# A minibinder on a Chryseobacterium MORN repeat protein

We begin with a 63-residue minibinder and how it sat on its target, a MORN repeat variant from Chryseobacterium. Nothing was measured in the laboratory: every structure and outcome here was computed.

The target, possibly one domain of the protein: MYKIIIILLFFSLNSCNGQESEKTESKKKIESKKKEFTMERFDIDKFNRNQQNNVWTYIDEDGNSVRATKNESMVFENNEYTTKTKMDGYTIEVKTKKSPFNISKNFHANGFLKMIGTSFHNGFLKGIWKEYNEKGEFIKEVDYDIPYKSYPWEKVEQFLLSKKVDLMDPLTNVFRELNDQNIPTWYLDWDTGKKNALMFQIIENVEIDATTGNIIKEYQTFREP

The starting binder: MVYLLSFPVEDPSMANRVREYLRSKGYYPRVQIDPDGRLVVTVRDKEEAYEVARLVREFLASL

Computed backbone of the complex, before any changes:
């Protein structure tokens, strides 16, 4: 279990009477968020002792499957594609047996927590994601659910279950992005468990308008086993 | 090792277009838009990472 430490600062020296108590209260809340930091560290030495091919999989104290990996970034810019291949920190994914969601943690190369949130095991980012700098200081948070409130994950889950989709199957993909008409859109695809005449896996694909819940597109693709 | 391939794109709809292109070539990596609006492709195999990067650059250049 990991705890994020939120430090509340008193402005007792700068606090005023009741007329400014509301302003002081709002200022304290804003400043406490700005001064939030994390003490969470990736144990680089333990990873190096246990990794094979830059991967370490283990079971934590709560029985969750944990996958720790080294990251390498290849950054491309505009028409001048410059490849920077560098060690870019570490990732931890924590998977419980009962959920298709992982707790995802990215760490800076110095081992400080960089980013934490929830993601579908093979897909979209869910809820609030928090970002911290190399000194452990809070930078920002993003709530990835906001554009999808009209057709949230719970409705997508019901749709997939009505199709008897195994949400834990590695071939079950759930993504969401704005489409080319700037509409929040769910992109779903899953293994039907059937094969075509060439013995390819039949993959069902569905696109759902997240503002209406209407199916925009539905088609099949085929994957060689 | 996780390979993070990062590309500039004009809008977030490019994530699904790149995903569909890569799937037509037999590659199924995670493709997402990060908070800075960049397209990020996550690959776990080094040889696949170089080939996927080549394919994505080719696709984006063709637009």
């Amino acid at each position: 279990m990991y705890k994020i430490i939120i430090i509340l600062l008193f402005f007792s020296l700068n606090s005023c009477n009741g007329q400014e108590s509301e302003k002081t209260e709002s200022k304290k809340k804003i400043e406490s968020k700005k001064k939030e930091f994390t003490m969470e560290r990736f144990d680089i030495d333990k990873f190096n002792r246990n990794q094979q091919n830059n991967v370490w999989t283990y079971i934590d104290e709560d029985g969750n499957s944990v996958r720790a990996t080294k990251n390498e970034s290849m950054v491309f810019e505009n028409n001048e594609y410059t490849t920077k291949t560098k060690m870019d920190g570490y990732t931890i994914e924590v998977k419980t047996k009962k959920s298709p969601f992982n707790i995802s943690k990215n760490f800076h190369a110095n081992g400080f927590l960089k980013m934490i949130g929830t993601s579908f095991h093979n897909g979209f980012l869910k809820g609030i994601w928090k970002e911290y700098n190399e000194k452990g200081e809070f930078i920002k948070e993003v709530d990835y659910d906001i554009p999808y409130k009209s057709y949230p994950w719970e409705k997508v889950e019901q749709f997939l279950l009505s199709k008897k989709v195994d949400l834990m199957d590695p071939l079950t993909n759930v993504f969401r992005e704005l489409n080319d008409q700037n509409i929040p859109t769910w992109y779903l695809d899953w293994d039907t468990g059937k094969k075509n005449a060439l013995m390819f896996q039949i993959i069902e694909n569905v696109e759902i308008d997240a503002t209406t819940g209407n199916i925009i597109k539905e088609y099949q693709t085929f994957r060689e086993p | 090792m996780v390979y993070l391939l990062s590309f500039p794109v004009e809008d977030p709809s490019m994530a699904n277009r790149v995903r569909e292109y890569l799937r037509s070539k037999g590659y199924y990596p995670r493709v997402q838009i990060d908070p800075d609006g960049r397209l990020v492709v996550t690959v776990r195999d080094k040889e696949e990472a170089y080939e996927v990067a080549r394919l994505v650059r080719e696709f984006l250049a063709s637009l």

The binder's first strand paired with the target strand running from K70 to F76, backbone to backbone. Its first helix lay across target F175, L178, Y187 and D189, while its second rested on target M74, F76 and Y81. Each mutant was built from the running best and compared with it.

## 1. R30Y/R57G

Given R30Y/R57G, the variant was expected to fall far short of the running best in binding the target. Binder R30, in the second strand, had grazed target S119, F120, N122 and G123, and binder R57, in the second helix, had rested on target F76 and Y81. The mutant could not be placed reliably. Glycine removes that packing and tends to weaken helices, but either substitution could have been responsible.

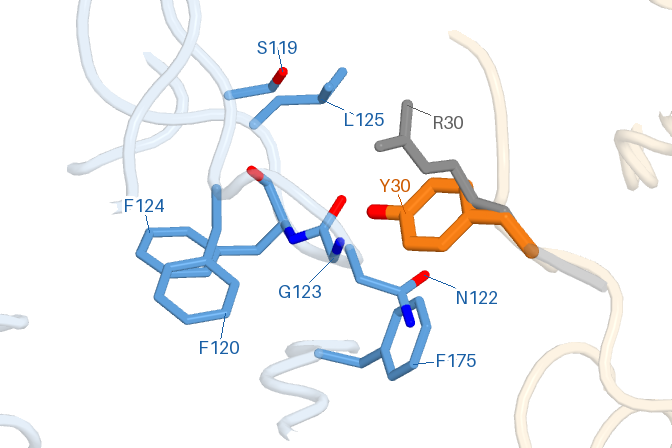
R30Y laid onto the earlier pose, old side chain gray and new orange, with target S119, F120, N122 and G123 in blue. Dashes in these pictures mark polar contacts in a single prediction; the description keeps to bonds found in a majority of the models.

## 2. S6T

The S6T mutant was predicted to bind much less avidly than the running best. In the first strand, binder S6 had hydrogen-bonded to the backbone of target M74 and F76 and packed against V75. Threonine only brushed M74, and binder R38 lost its bonds to target F76 and E77. Perhaps even an added methyl group crowded the paired strands.

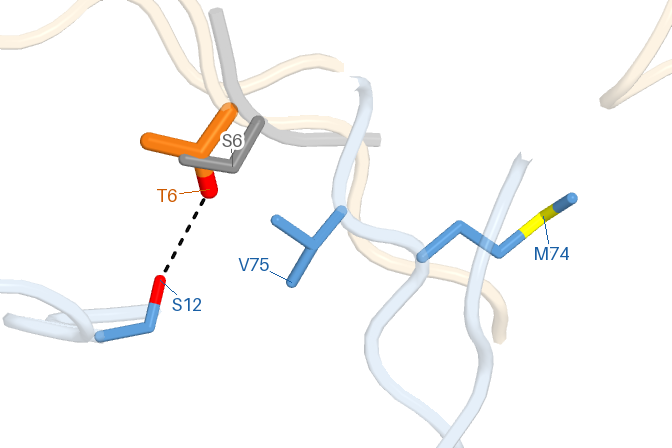
S6T beside target M74 and V75.

## 3. R23L/Y28F

Introducing R23L/Y28F sharply lowered predicted binding. Binder R23, in the first helix, had formed a salt bridge with target D189, and the loop residue Y28 had leaned on target R223. No dependable pose emerged. Leucine cannot pair with an aspartate and phenylalanine lacks tyrosine's hydroxyl, but the two effects were not separated.

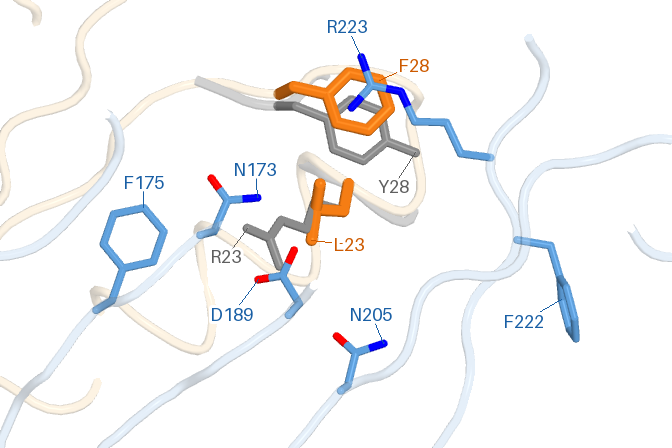
R23L/Y28F laid onto the earlier pose, near target D189 and R223.

## 4. S6F

With S6F, expected binding fell far below that of the running best. The serine's strand pairing with target M74 and F76 gave way to an uncertain placement. Taken with threonine, this suggested little room for a larger side chain beside target V75.

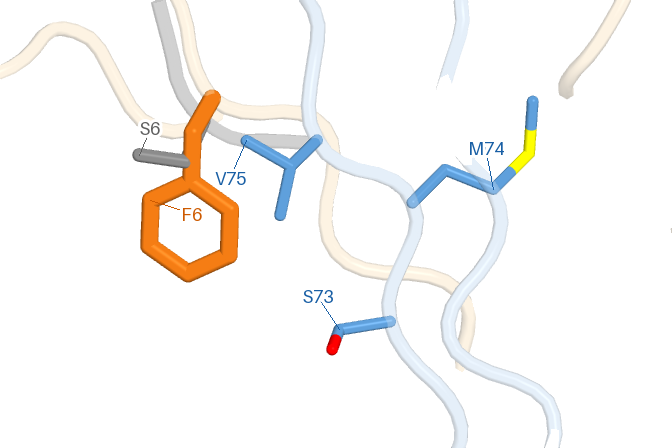
S6F with target S73, M74 and V75.

## 5. Y3K

The Y3K mutant was modelled as binding far less avidly. Binder Y3, in the first strand, had packed against target E72. You might expect lysine to suit a glutamate, yet the complex had no settled arrangement. The ring's broad surface may have mattered more than opposite charge.

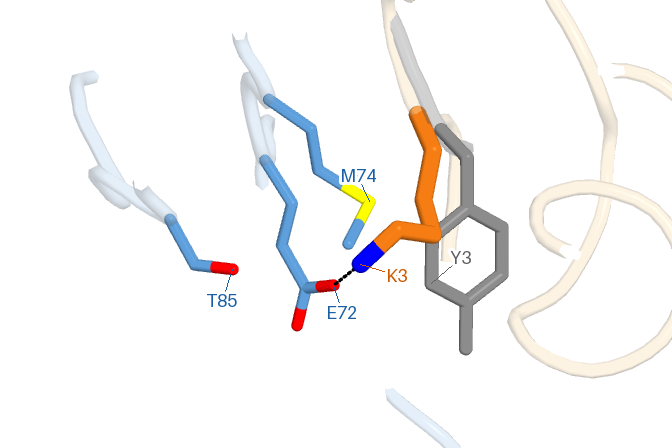
Y3K next to target E72, M74 and T85.

## 6. N16F

Introducing N16F greatly reduced computed binding. Binder N16, in the first helix, had touched target Y187, but the mutant could not be positioned with confidence. A rigid, nonpolar ring may have fitted poorly where a polar amide had sat.

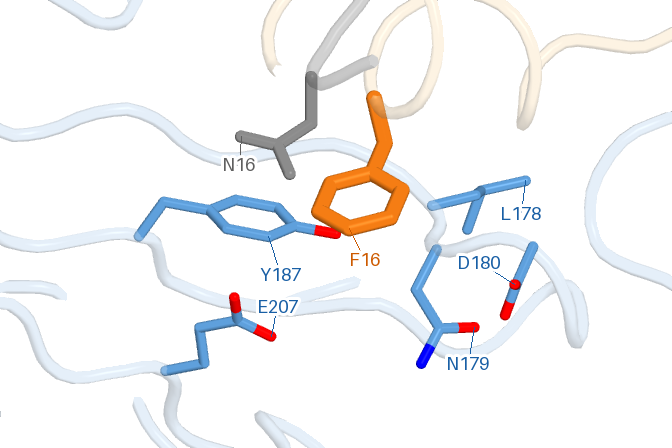
N16F among target L178, N179, D180 and Y187.

## 7. L4P

Given L4P, the variant was expected to trail the running best by a wide margin. Binder L4 had packed against target N71 and hydrogen-bonded to the backbone of E72 and M74. The mutant found no convincing pose. Proline has no backbone hydrogen to donate and distorts strands, so it probably broke the pairing.

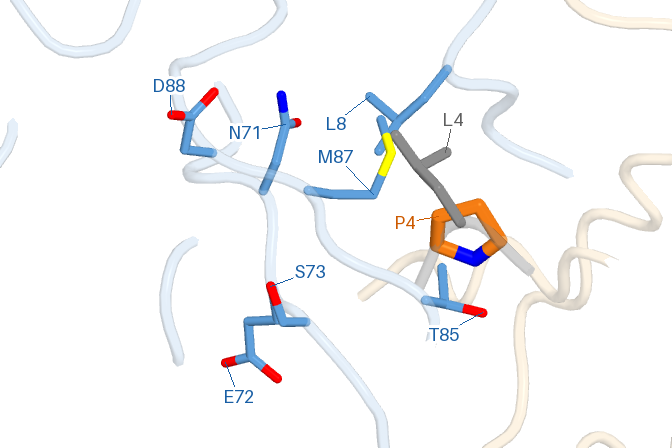
L4P alongside target N71, E72 and S73.

## 8. N16Q/P35R

The N16Q/P35R mutant was predicted to bind more avidly, and it became the running best. Binder Q16 kept the contact with target Y187. In a binder loop, P35 had only skimmed target K140 and Y144, whereas arginine packed against E131 and K140 and formed a salt bridge with E131, despite K140's positive charge. Binder Q32 also gained contact with target F175. The salt bridge was a plausible contributor, but neither substitution was tried alone.

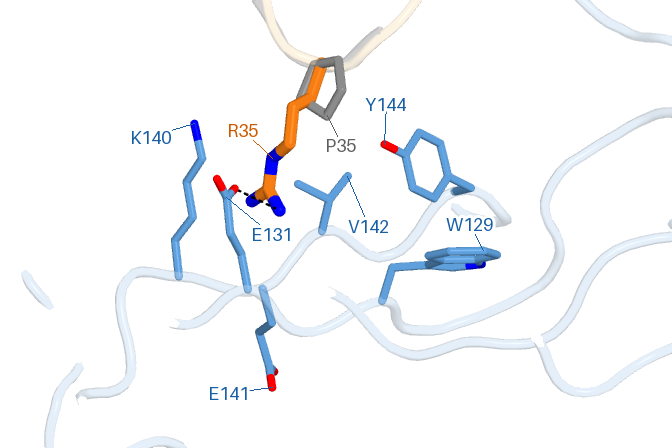
P35R with target E131, K140, V142 and Y144.

## 9. I33L

Introducing I33L cut predicted binding steeply. Binder I33, in the second strand, had hardly reached target E177, and leucine made only glancing contact with target S15 and E177. Binder R30 traded a hydrogen bond to the backbone of target H121 for one to G123. These small changes did not explain so large a loss.

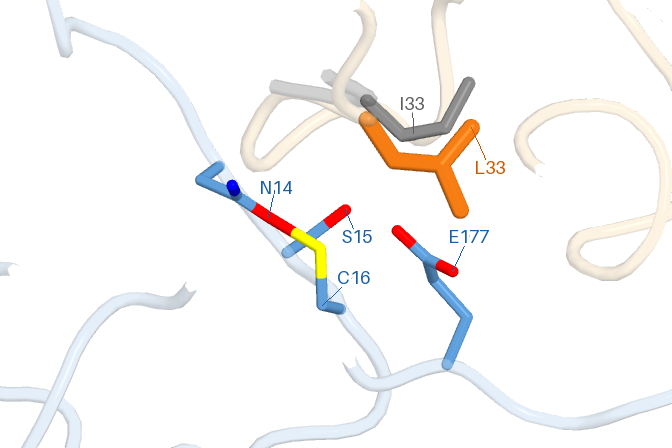
I33L near target S15 and E177.

## 10. V2R

Given V2R, the variant was expected to surpass the running best in binding the target, and it was carried forward. In the first strand, binder V2 had packed against target T69 and hydrogen-bonded to the backbone of K70 and E72. Arginine kept all of this, reached target N71 and T91, and hydrogen-bonded to T91, although binder R44 stopped packing against target R67. A long, polar side chain apparently suited this polar surface.

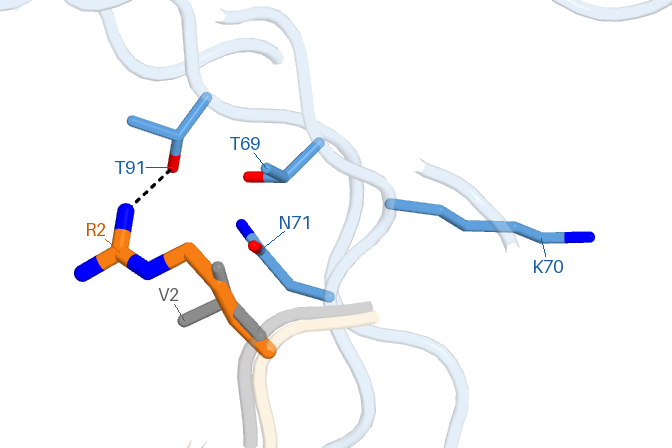
V2R against target T69, K70, N71 and T91.

## 11. Y28W

The Y28W mutant was predicted to bind much less avidly than the running best. Binder Y28 had lain against target R223, but with tryptophan the pose became unreliable. Both rings can pack against arginine, so the trouble may have been the extra bulk or the missing hydroxyl.

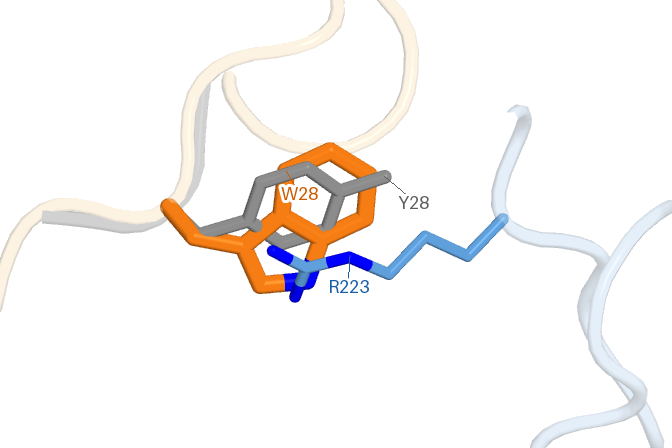
Y28W laid onto the earlier pose, beside target R223.

## 12. R35E/A61Q

Introducing R35E/A61Q lowered modelled binding drastically. Binder R35 had packed against target M115, E131 and K140, while A61, in the second helix, had just grazed target Y81. No trustworthy complex resulted. Reversing the charge could have turned the salt bridge with E131 into repulsion, though A61Q may have contributed too.

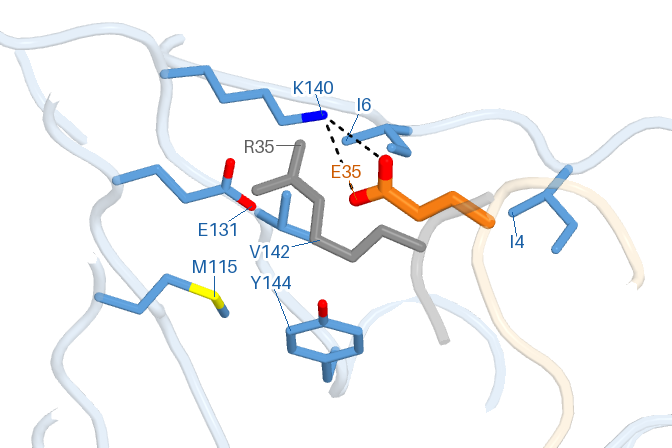
R35E facing target M115, E131 and K140.

## 13. Q32S

With Q32S, expected binding dropped far below the running best. Binder Q32, in the second strand, had hydrogen-bonded to the backbone of target G123; serine merely brushed target E177. The binder shifted, losing the bond from its R2 to target T91 and the contact from its P8 to target N78. Serine was probably too short to hold that anchor.

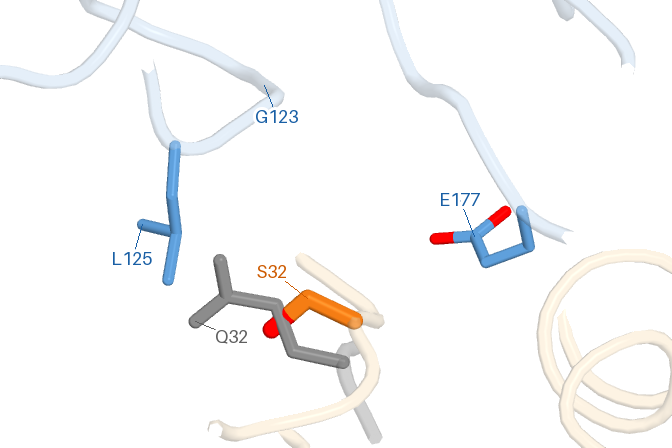
Q32S with target G123, L125 and E177.

## 14. Y28W/R57L

The Y28W/R57L mutant was computed to bind far less avidly. Binder Y28 had met target R223, and binder R57 had packed against target F76 and Y81 and hydrogen-bonded to the Y81 backbone. The mutant's placement was uncertain. Leucine's side chain cannot make that bond, but Y28W alone had already caused a large loss, so we learned little about R57L.

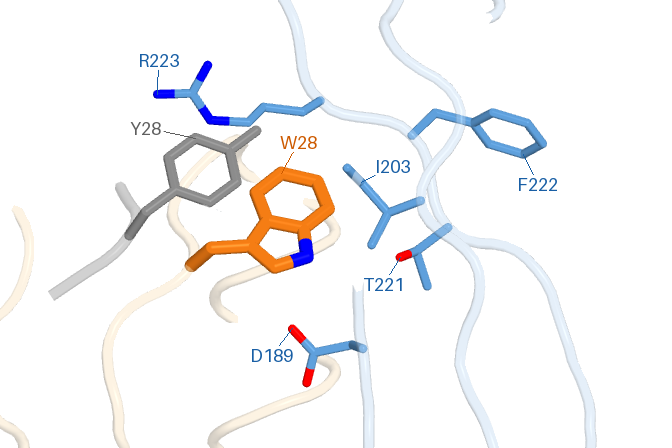
Y28W near target D189, F222 and R223.

## 15. Y28W/R35Q

Introducing Y28W/R35Q strongly reduced predicted binding. Before, binder Y28 had touched target R223 and binder R35 had paired with target E131; afterwards, no pose was dependable. Neutral glutamine cannot form a salt bridge, but again the tryptophan could have accounted for the result.

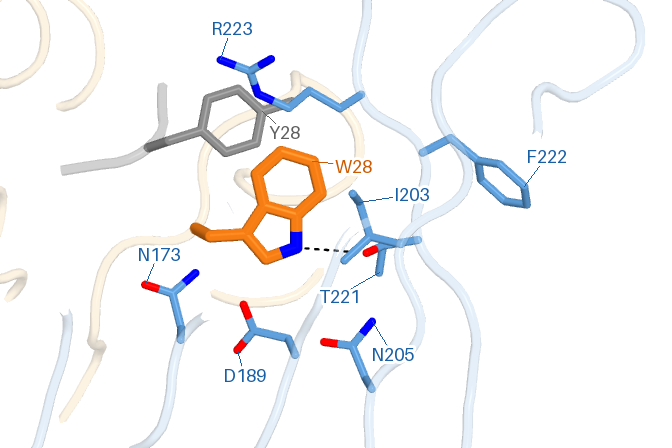
Y28W among target D189, N205, T221 and R223.

## The resulting design and what the target favors

The overall best came from mutant 10 and carried V2R/N16Q/P35R. It was predicted to bind far better than the start, with a confidently modelled interface.

Its sequence: MRYLLSFPVEDPSMAQRVREYLRSKGYYPRVQIDRDGRLVVTVRDKEEAYEVARLVREFLASL

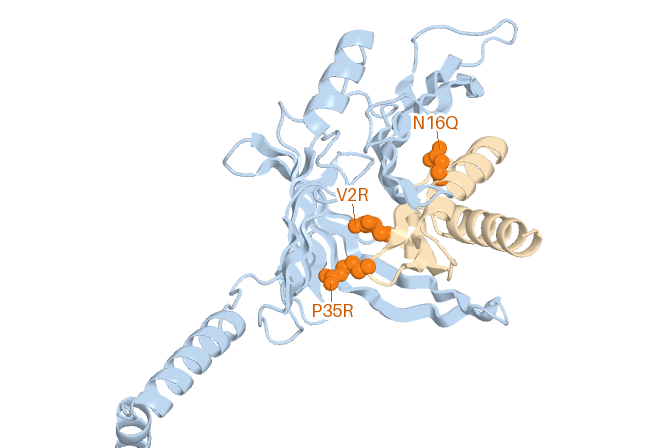
The final complex, target pale blue and binder pale orange, with the side chains that differ from the start as orange spheres.

So what did this target want? The predictions favored an unbroken strand pairing from binder positions 2, 4 and 6 to target K70 through F76. Along that strand, they preferred arginine at 2, reaching target T91, tyrosine at 3, leucine at 4 and a small serine at 6. Elsewhere they favored keeping binder Y28 against target R223, Q32 long enough to reach target G123, and, for unclear reasons, I33.

Binder Q16 against target Y187 and R35 against target E131 were favored as a pair. Binder R23 at target D189, R30 at target E93 and G123, and R57 at target F76 and Y81 also supported the modelled interface, though none was tested alone.

The predictions argued against proline in the pairing strand, lysine at 3, extra bulk at 6, phenylalanine at 16, tryptophan at 28 and a short side chain at 32. What they favored was preserving the paired strands and placing long, polar side chains where the target offered a partner within reach.